Client: A histidine catches my eye, on a target strand beside more histidines and near some aspartates. The target is a DUF4625 domain-containing protein from Bacteroidales.

Its sequence is: MLVSCDKDEKADVTKPEIKLNAPKEGAVLKIGDKHGVHFDMDLSDDVMLKSYLIEIHSNFDNHTHTKSGDGTVAFSFKKSYDVSGKKNAHIHHHDIQIPENATPGKYHLMVYCTDAAGNEQRIPERNIVLSKDAPDHDGHHHEH

The starting minibinder is: PDDYIDGYEDPAVRRARERAYLRQQLRNIRAYLRAMRRRGDYDPGFDRWLRRVMREIRAELAQ

Here is the predicted structure of the unmutated complex.
Amino acid sequence: MLVSCDKDEKADVTKPEIKLNAPKEGAVLKIGDKHGVHFDMDLSDDVMLKSYLIEIHSNFDNHTHTKSGDGTVAFSFKKSYDVSGKKNAHIHHHDIQIPENATPGKYHLMVYCTDAAGNEQRIPERNIVLSKDAPDHDGHHHEH
Amino acid sequence: PDDYIDGYEDPAVRRARERAYLRQQLRNIRAYLRAMRRRGDYDPGFDRWLRRVMREIRAELAQ
């Protein structure tokens, strides 16, 4: 009898799941906040996770690389993170730092998640706002 | 480490942090709307959108 793989051996073809808890749609983020951006997310895969990617761009469909007369620079961010070896991950960090010279205004935040089999999920673009006028964090600061 | 979560977290602590985050976002949006009006670059559509976001946050906090 030939060794044959029957149909009950399934490759993982299901995309991982992403629930981005923070930043929320319409979040206003303080430029230059040394605490960083509150990022909170739940990831799951029915087999095994691998990585996620955070990407932030200003007006990326019509992006103009123009030095502003006000001395600001459009903020961009793109970084991959390792979650390999887990089926579920609760991500909470402040790794995203918005520099003091970031141009205020509307931005898009994207998150992609890849499982160990190479399936990729992404969220719809999340609208966020960068502003110098937001107050400092107080509800999740750690006191010394 | 101050905001890093490694593994399990007590659900009550997580809920408290999530609620504090939502309250902070309400403060941030209100400050932004005030600043937008002060600068004279008021955009009624953007204002309407942010006020909708605030209503959604308040509804979530009421749960």

Consultant: That is target His90. The binder meets this site with an N-terminal loop and two helices. All the structures and binding outcomes we discuss are computed, not measured. Each design is compared with the baseline, the best one so far.

Client: How do you rate Arg17→Leu with Arg38→Gln? In the binder's first helix, Arg17 lies against target His38 and His92 and pairs with Asp40, while Arg38 has no stable partner.

Consultant: Harmful, most likely. Neither new residue holds the target, and the binder shifts. Leucine probably lacks the reach and charge this patch favors.

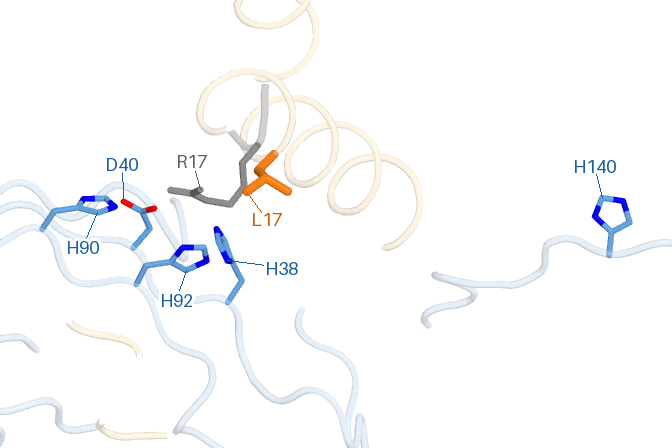
Arg17→Leu near target His38, Asp40 and His92, with the old side chain gray, the new orange and target residues blue. These views use one predicted model apiece and draw its polar contacts as dashes; the text goes by what most predictions agree on, which may be fewer bonds.

Client: Is binding gained or reduced when Arg17→Leu comes with Asn28→Leu? Binder Asn28 hydrogen-bonds to the backbone of target Val28 and touches Ala134 and Pro135.

Consultant: Reduced, the prediction says. Leu28 rests on target Val28 and Pro135, but its side chain cannot hydrogen-bond. Leu17 again finds no partner and the pose moves, so Leu28's own cost is unclear.

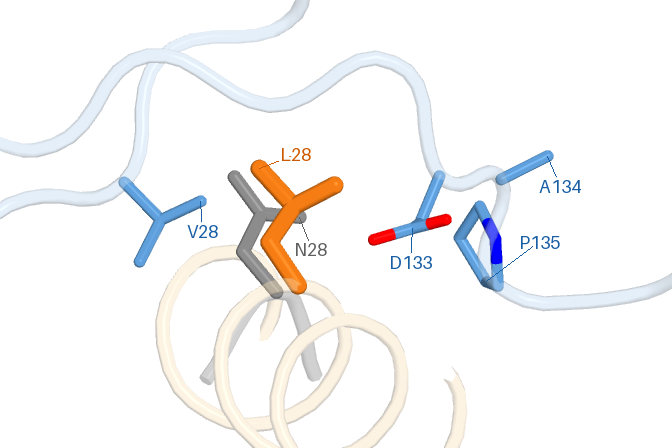
Asn28→Leu near target Val28, Ala134 and Pro135.

Client: How would you classify Leu22→Glu with Gln24→Met? These first-helix residues touch target Lys24 and His137, respectively.

Consultant: Affinity-reducing, as modelled. Both contacts survive, and Glu22 adds a salt bridge to target Lys24, so the contacts don't explain the decline.

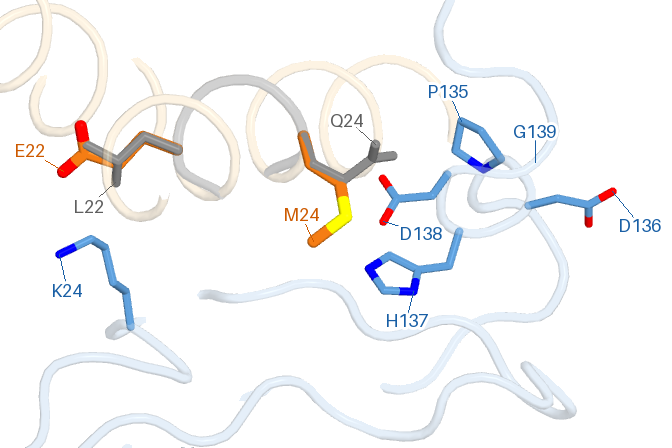
Leu22→Glu and Gln24→Met near target Lys24 and His137.

Client: Rate Asp3→Asn with Gly7→Asp, in the binder's loop. Asp3 only grazes target His92 and His93, and Gly7 has no lasting contact.

Consultant: Beneficial, most likely, and both enter the baseline. Asp7 forms a salt bridge with target Lys86 and a hydrogen bond to the His90 backbone. Binder Tyr4 gains backbone pairing with target His92 and a hydrogen bond to Asp95. Asn3 makes little contact, so I suspect Asp7 anchors the loop, though the substitutions aren't separated here.

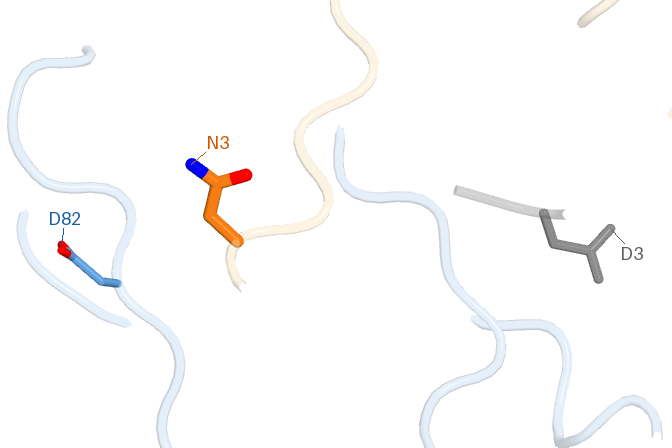
Asp3→Asn near target Asp82, with the old binder laid onto the new pose.

Client: Do Arg17→Asn and Glu60→Ile gain or reduce binding? Arg17 engages target His38, Asp40 and His92; Glu60, in the binder's second helix, pairs with target Lys24.

Consultant: They greatly reduce predicted binding. Asn17 merely brushes target His140, Ile60 holds nothing, and the binder shifts, its Tyr4 losing target His92 and Asp95. Asparagine seems too short to replace arginine, although the lost Glu60 bridge could contribute.

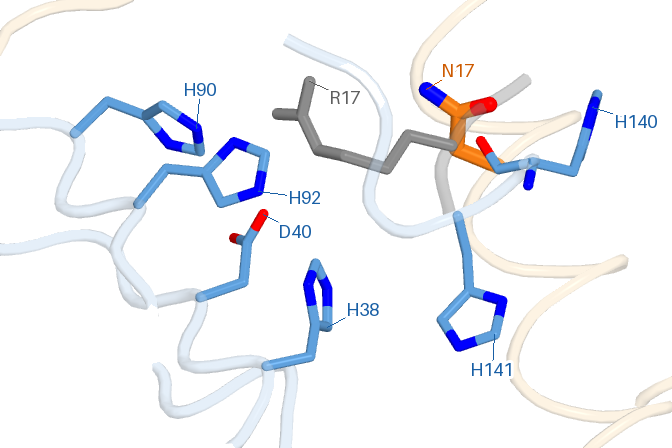
Arg17→Asn near target His38, Asp40, His92 and His140.

Client: Classify Arg14→Met with Tyr21→Phe, both in the first helix. Arg14 bridges to target Asp40 and Asp42 and hydrogen-bonds to His90. Tyr21 sits against target Ala22, Lys24 and His38, bonding to the lysine's backbone.

Consultant: Strongly affinity-reducing, by prediction. Met14 keeps only packing against target His90, and Phe21 only against target Ala22 and His38. Removing a positive charge beside the aspartates is a plausible cause, but either substitution may matter.

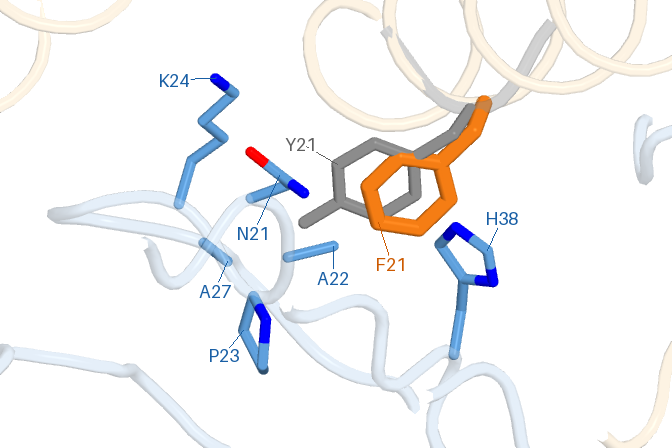
Tyr21→Phe near target Ala22, Lys24 and His38.

Client: How do Glu9→Asp and Arg14→Gln rate? The binder's loop residue Glu9 skims target His90, which Arg14 holds along with the aspartates.

Consultant: Harmful, most likely. Neither replacement keeps a stable contact, and binder Asp6 and Asp7 lose hydrogen bonds to the target's His90 strand. That again suggests position 14 needs a long, positive side chain.

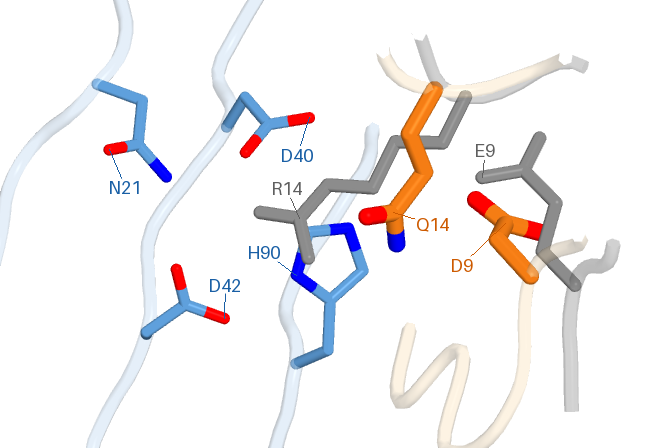
Arg14→Gln and Glu9→Asp near target Asp40, Asp42 and His90.

Client: Is binding gained or reduced with Arg27→Ser and Glu60→Pro? In this baseline, Arg27 hardly reaches target Pro135, and Glu60 pairs with target Lys24.

Consultant: Neither; it's predicted to be about unchanged, so the baseline stays. Ser27 is just as peripheral, and Pro60 gives up the salt bridge, which looks dispensable. Proline may be tolerated because the helix is nearly at its end.

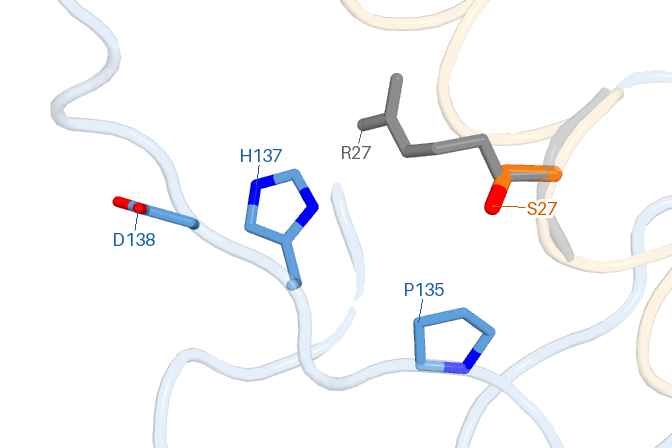
Arg27→Ser near target Pro135, His137 and Asp138.

Client: Which class fits Arg14→His, Ala35→Ile and Glu60→Leu? Ala35 touches target Asp133, and the other two make the salt bridges we've discussed.

Consultant: Affinity-reducing, in the prediction. His14 hydrogen-bonds to target Asp40 and rests against His90, but forms no salt bridge. Ile35 still meets target Asp133, and Leu60 grazes target Lys24. Histidine, shorter and mostly uncharged, is probably a poor substitute for arginine.

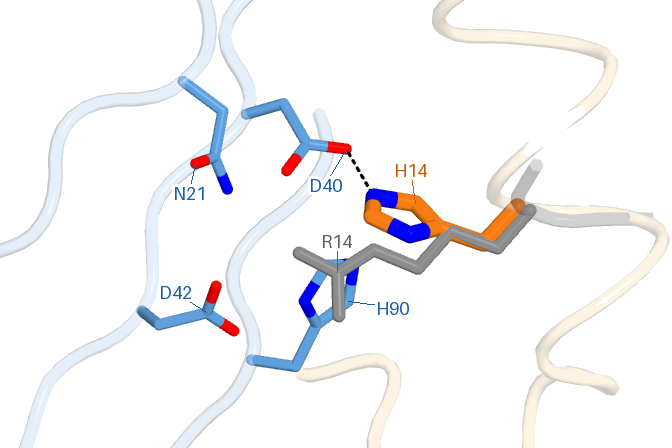
Arg14→His near target Asp40, Asp42 and His90.

Client: Rate Asp6→Glu with Glu60→Phe. In the loop, Asp6 hydrogen-bonds to target His90 and His92; Glu60 has its usual lysine partner.

Consultant: Neutral, most likely, and neither is kept. Glu6 preserves backbone pairing with target His90 and a bond to His92, while Phe60 sits free. Binder Asp7 loses its links to target Lys86 and His90, perhaps offset by Glu6's added packing on that histidine.

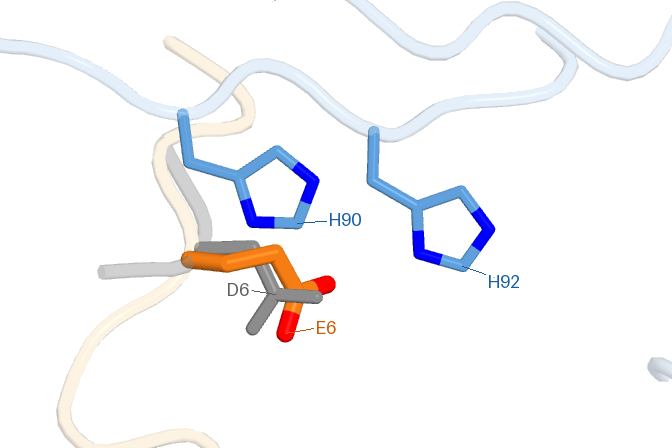
Asp6→Glu near target His90 and His92.

Client: Is binding gained or reduced with Ile5→Met and Glu60→Thr? Ile5 nestles against target Val83, Lys86 and Ala89, away from Glu60's bridge to target Lys24.

Consultant: Sharply reduced, as computed. Neither new residue settles on the target, and binder Tyr4 loses target Tyr81, His92 and His93. Since other designs tolerate losing Glu60, I suspect that flexible, unbranched methionine unsettles the loop.

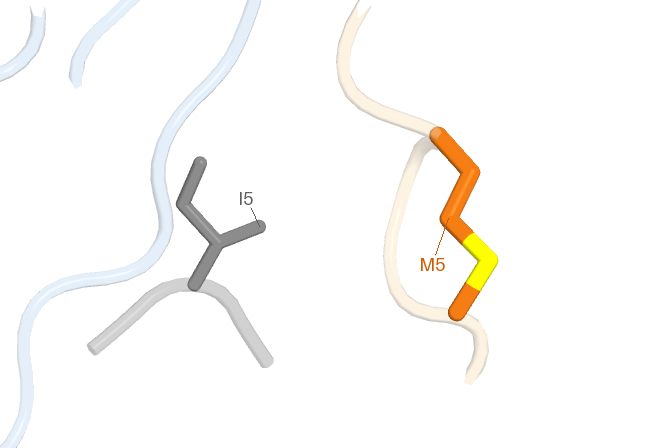
Ile5→Met, with the old binder laid onto the new pose and no target residue close enough to draw.

Client: Classify Ile5→Val with Phe46→Met. Ile5 occupies that same patch, and Phe46, in the second helix, lies on target Lys106 and Val129.

Consultant: Predicted to be affinity-enhancing, so both join the baseline. Val5 keeps target Lys86 and Ala89, Met46 keeps target Lys106, and binder Trp49 picks up target Val129. A compact branched residue may suit the loop, or methionine may let the tryptophan settle; neither can take sole credit.

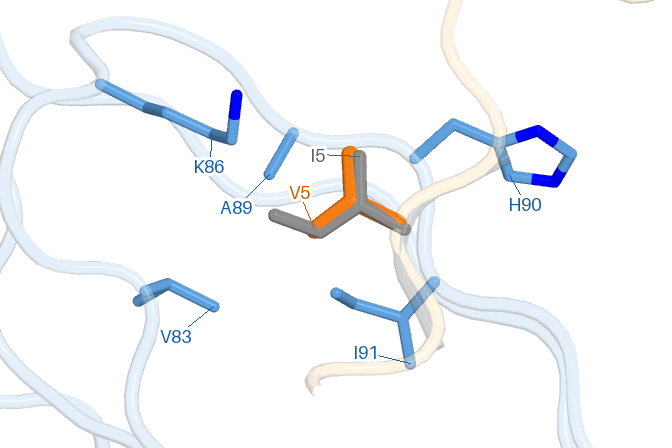
Ile5→Val near target Val83, Lys86 and Ala89.

Client: How do you rate Asp2→Pro, Glu18→Arg and Tyr21→Trp? Asp2 has no regular partner, Glu18 sits near the like-charged target Asp40, and Tyr21 covers target Ala22, Lys24 and His38.

Consultant: Beneficial, most likely, and all three carry forward. Pro2 stays free, while Arg18 hydrogen-bonds to the backbone of target Asn21. Trp21 gives up tyrosine's hydrogen bond but extends onto target Pro23 and Ala27, and binder Glu56 and Ile57 now meet target Lys24. Broader packing and relief of charge repulsion could both help.

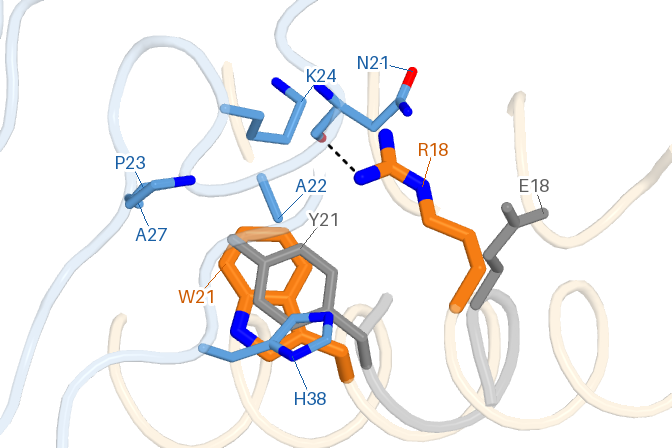
Tyr21→Trp and Glu18→Arg near target Asn21, Pro23, Ala27 and His38.

Client: Do Gln25→Glu, Trp49→Arg and Leu50→Phe gain or reduce binding? Gln25 touches target Ala27 and bonds to the Val28 backbone. Trp49 covers target Gly26, Asn127 and Val129, while Leu50 skims target Gly26 and Val28.

Consultant: They reduce it, in the model. Glu25 retains the hydrogen bond and Phe50 reaches target Val28, but Arg49 loses the tryptophan's contacts. That uncharged patch probably prefers a broad ring to a charged chain.

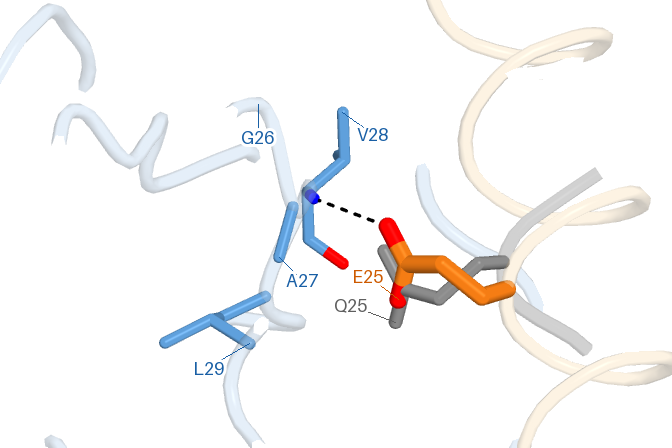
Gln25→Glu near target Ala27 and Val28.

Client: Classify Val5→Ile, Arg18→Tyr and Tyr32→Val. Val5 touches target Lys86 and Ala89, Arg18 bonds to target Asn21, and Tyr32 lies on target Val129 and Ser131.

Consultant: Neutral for predicted affinity, so the baseline stands. Ile5 meets target Val83 and Lys86, Tyr18 leans on target Asn21, and Val32 touches target Val28. New packing may balance what is lost.

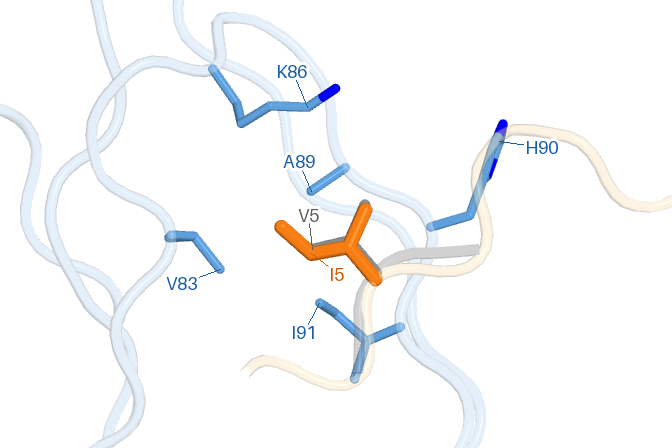
Val5→Ile near target Val83, Lys86 and Ala89.

Client: Rate Val5→Leu, on that same patch, with Gln24→Leu. Binder Gln24 now only brushes the target's loop from Pro135 to His137.

Consultant: Neutral, most likely, and neither is adopted. Leu5 preserves valine's contacts, and Leu24 finds target His142. Position 5 seems to accept another branched hydrophobic residue.

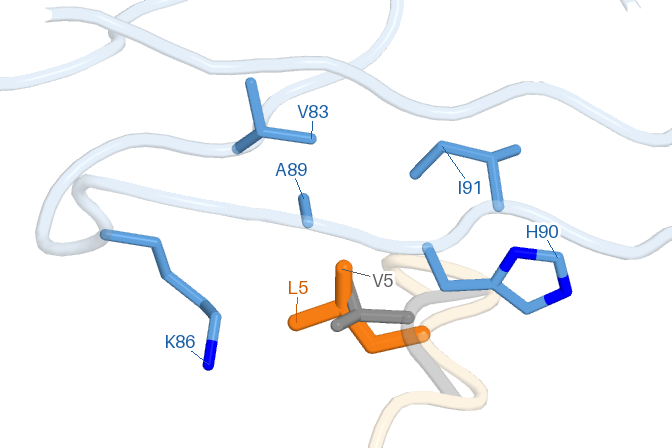
Val5→Leu near target Lys86 and Ala89.

Client: Is binding gained or reduced with Arg27→Gln, Ile29→Gly and Val53→Thr? Arg27 grazes target Pro135, Ile29 rests on target Val28, and Val53 on target Gly26.

Consultant: Neither; expected binding is much the same, and the baseline holds. Gln27 stays marginal, Gly29 scarcely reaches target Val28, and Thr53, shaped like valine, keeps target Gly26. Ile29's packing appears to contribute little.

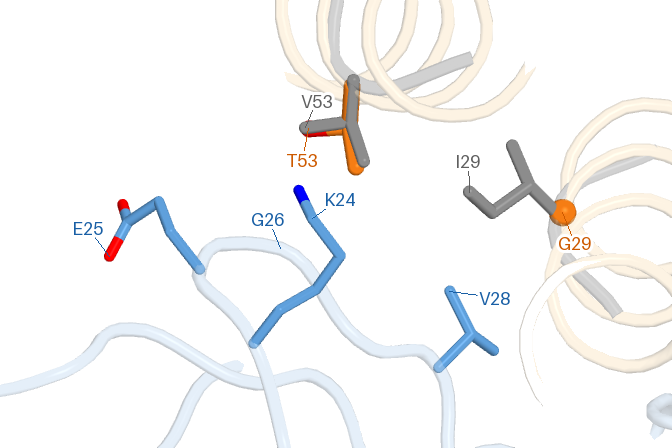
Val53→Thr and Ile29→Gly near target Gly26 and Val28.

Client: How would you classify Asn3→Asp, Val5→Leu and Ile57→Val? Asn3 skims target Tyr52, Asp82 and Ile91, Val5 meets target Lys86 and Ala89, and Ile57 touches target Lys24.

Consultant: Neutral, as modelled, and none is retained. Asp3 only brushes target Lys86, and Val57 keeps target Lys24. Leu5 has no stable contact here, and the contacts don't explain why that is tolerated.

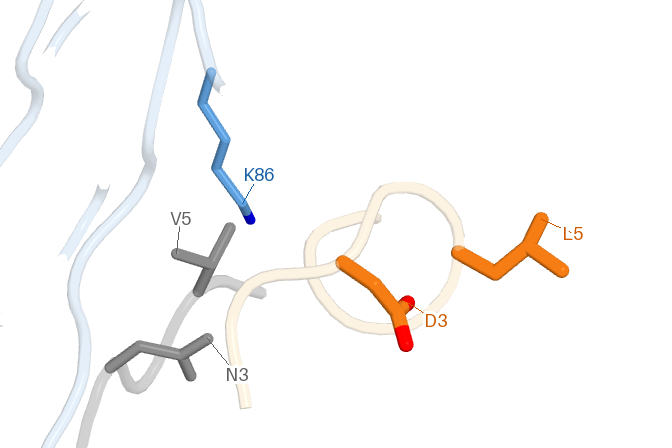
Val5→Leu and Asn3→Asp near target Lys86, with the old binder laid onto the new pose.

Client: Which design comes out best overall?

Consultant: The one carrying Asp2→Pro, Asp3→Asn, Ile5→Val, Gly7→Asp, Glu18→Arg, Tyr21→Trp and Phe46→Met. It is predicted to be far better than the start, with a confidently modelled interface.

Its sequence is: PPNYVDDYEDPAVRRARRRAWLRQQLRNIRAYLRAMRRRGDYDPGMDRWLRRVMREIRAELAQ

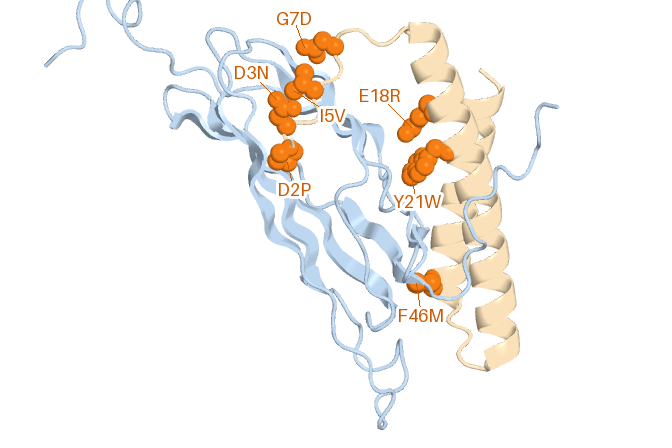
The final complex, with the target pale blue, the binder pale orange and side chains that differ from the start as orange spheres.

Client: So what does this target want from a binder?

Consultant: The predictions favor arginine at binder position 14, against target Asp40, Asp42 and His90, and at 17, against target His38 and His92. They favor broad aromatics at 21, over target Ala22 to Lys24, and at 49, over target Gly26 and Val129. Binder Gln25 and Asn28 supply hydrogen bonds to the target's Val28 backbone.

In the binder's loop, they favor backbone pairing from positions 4 and 6 to the target's histidine strand, a branched hydrophobic residue at 5, and aspartate at 7 near target Lys86. Binder positions 27 and 60 look permissive.

They argue against replacing Arg14, Arg17 or Trp49, against methionine at 5, and possibly against an acid at 18. Because every design combines substitutions, each of these preferences remains an inference.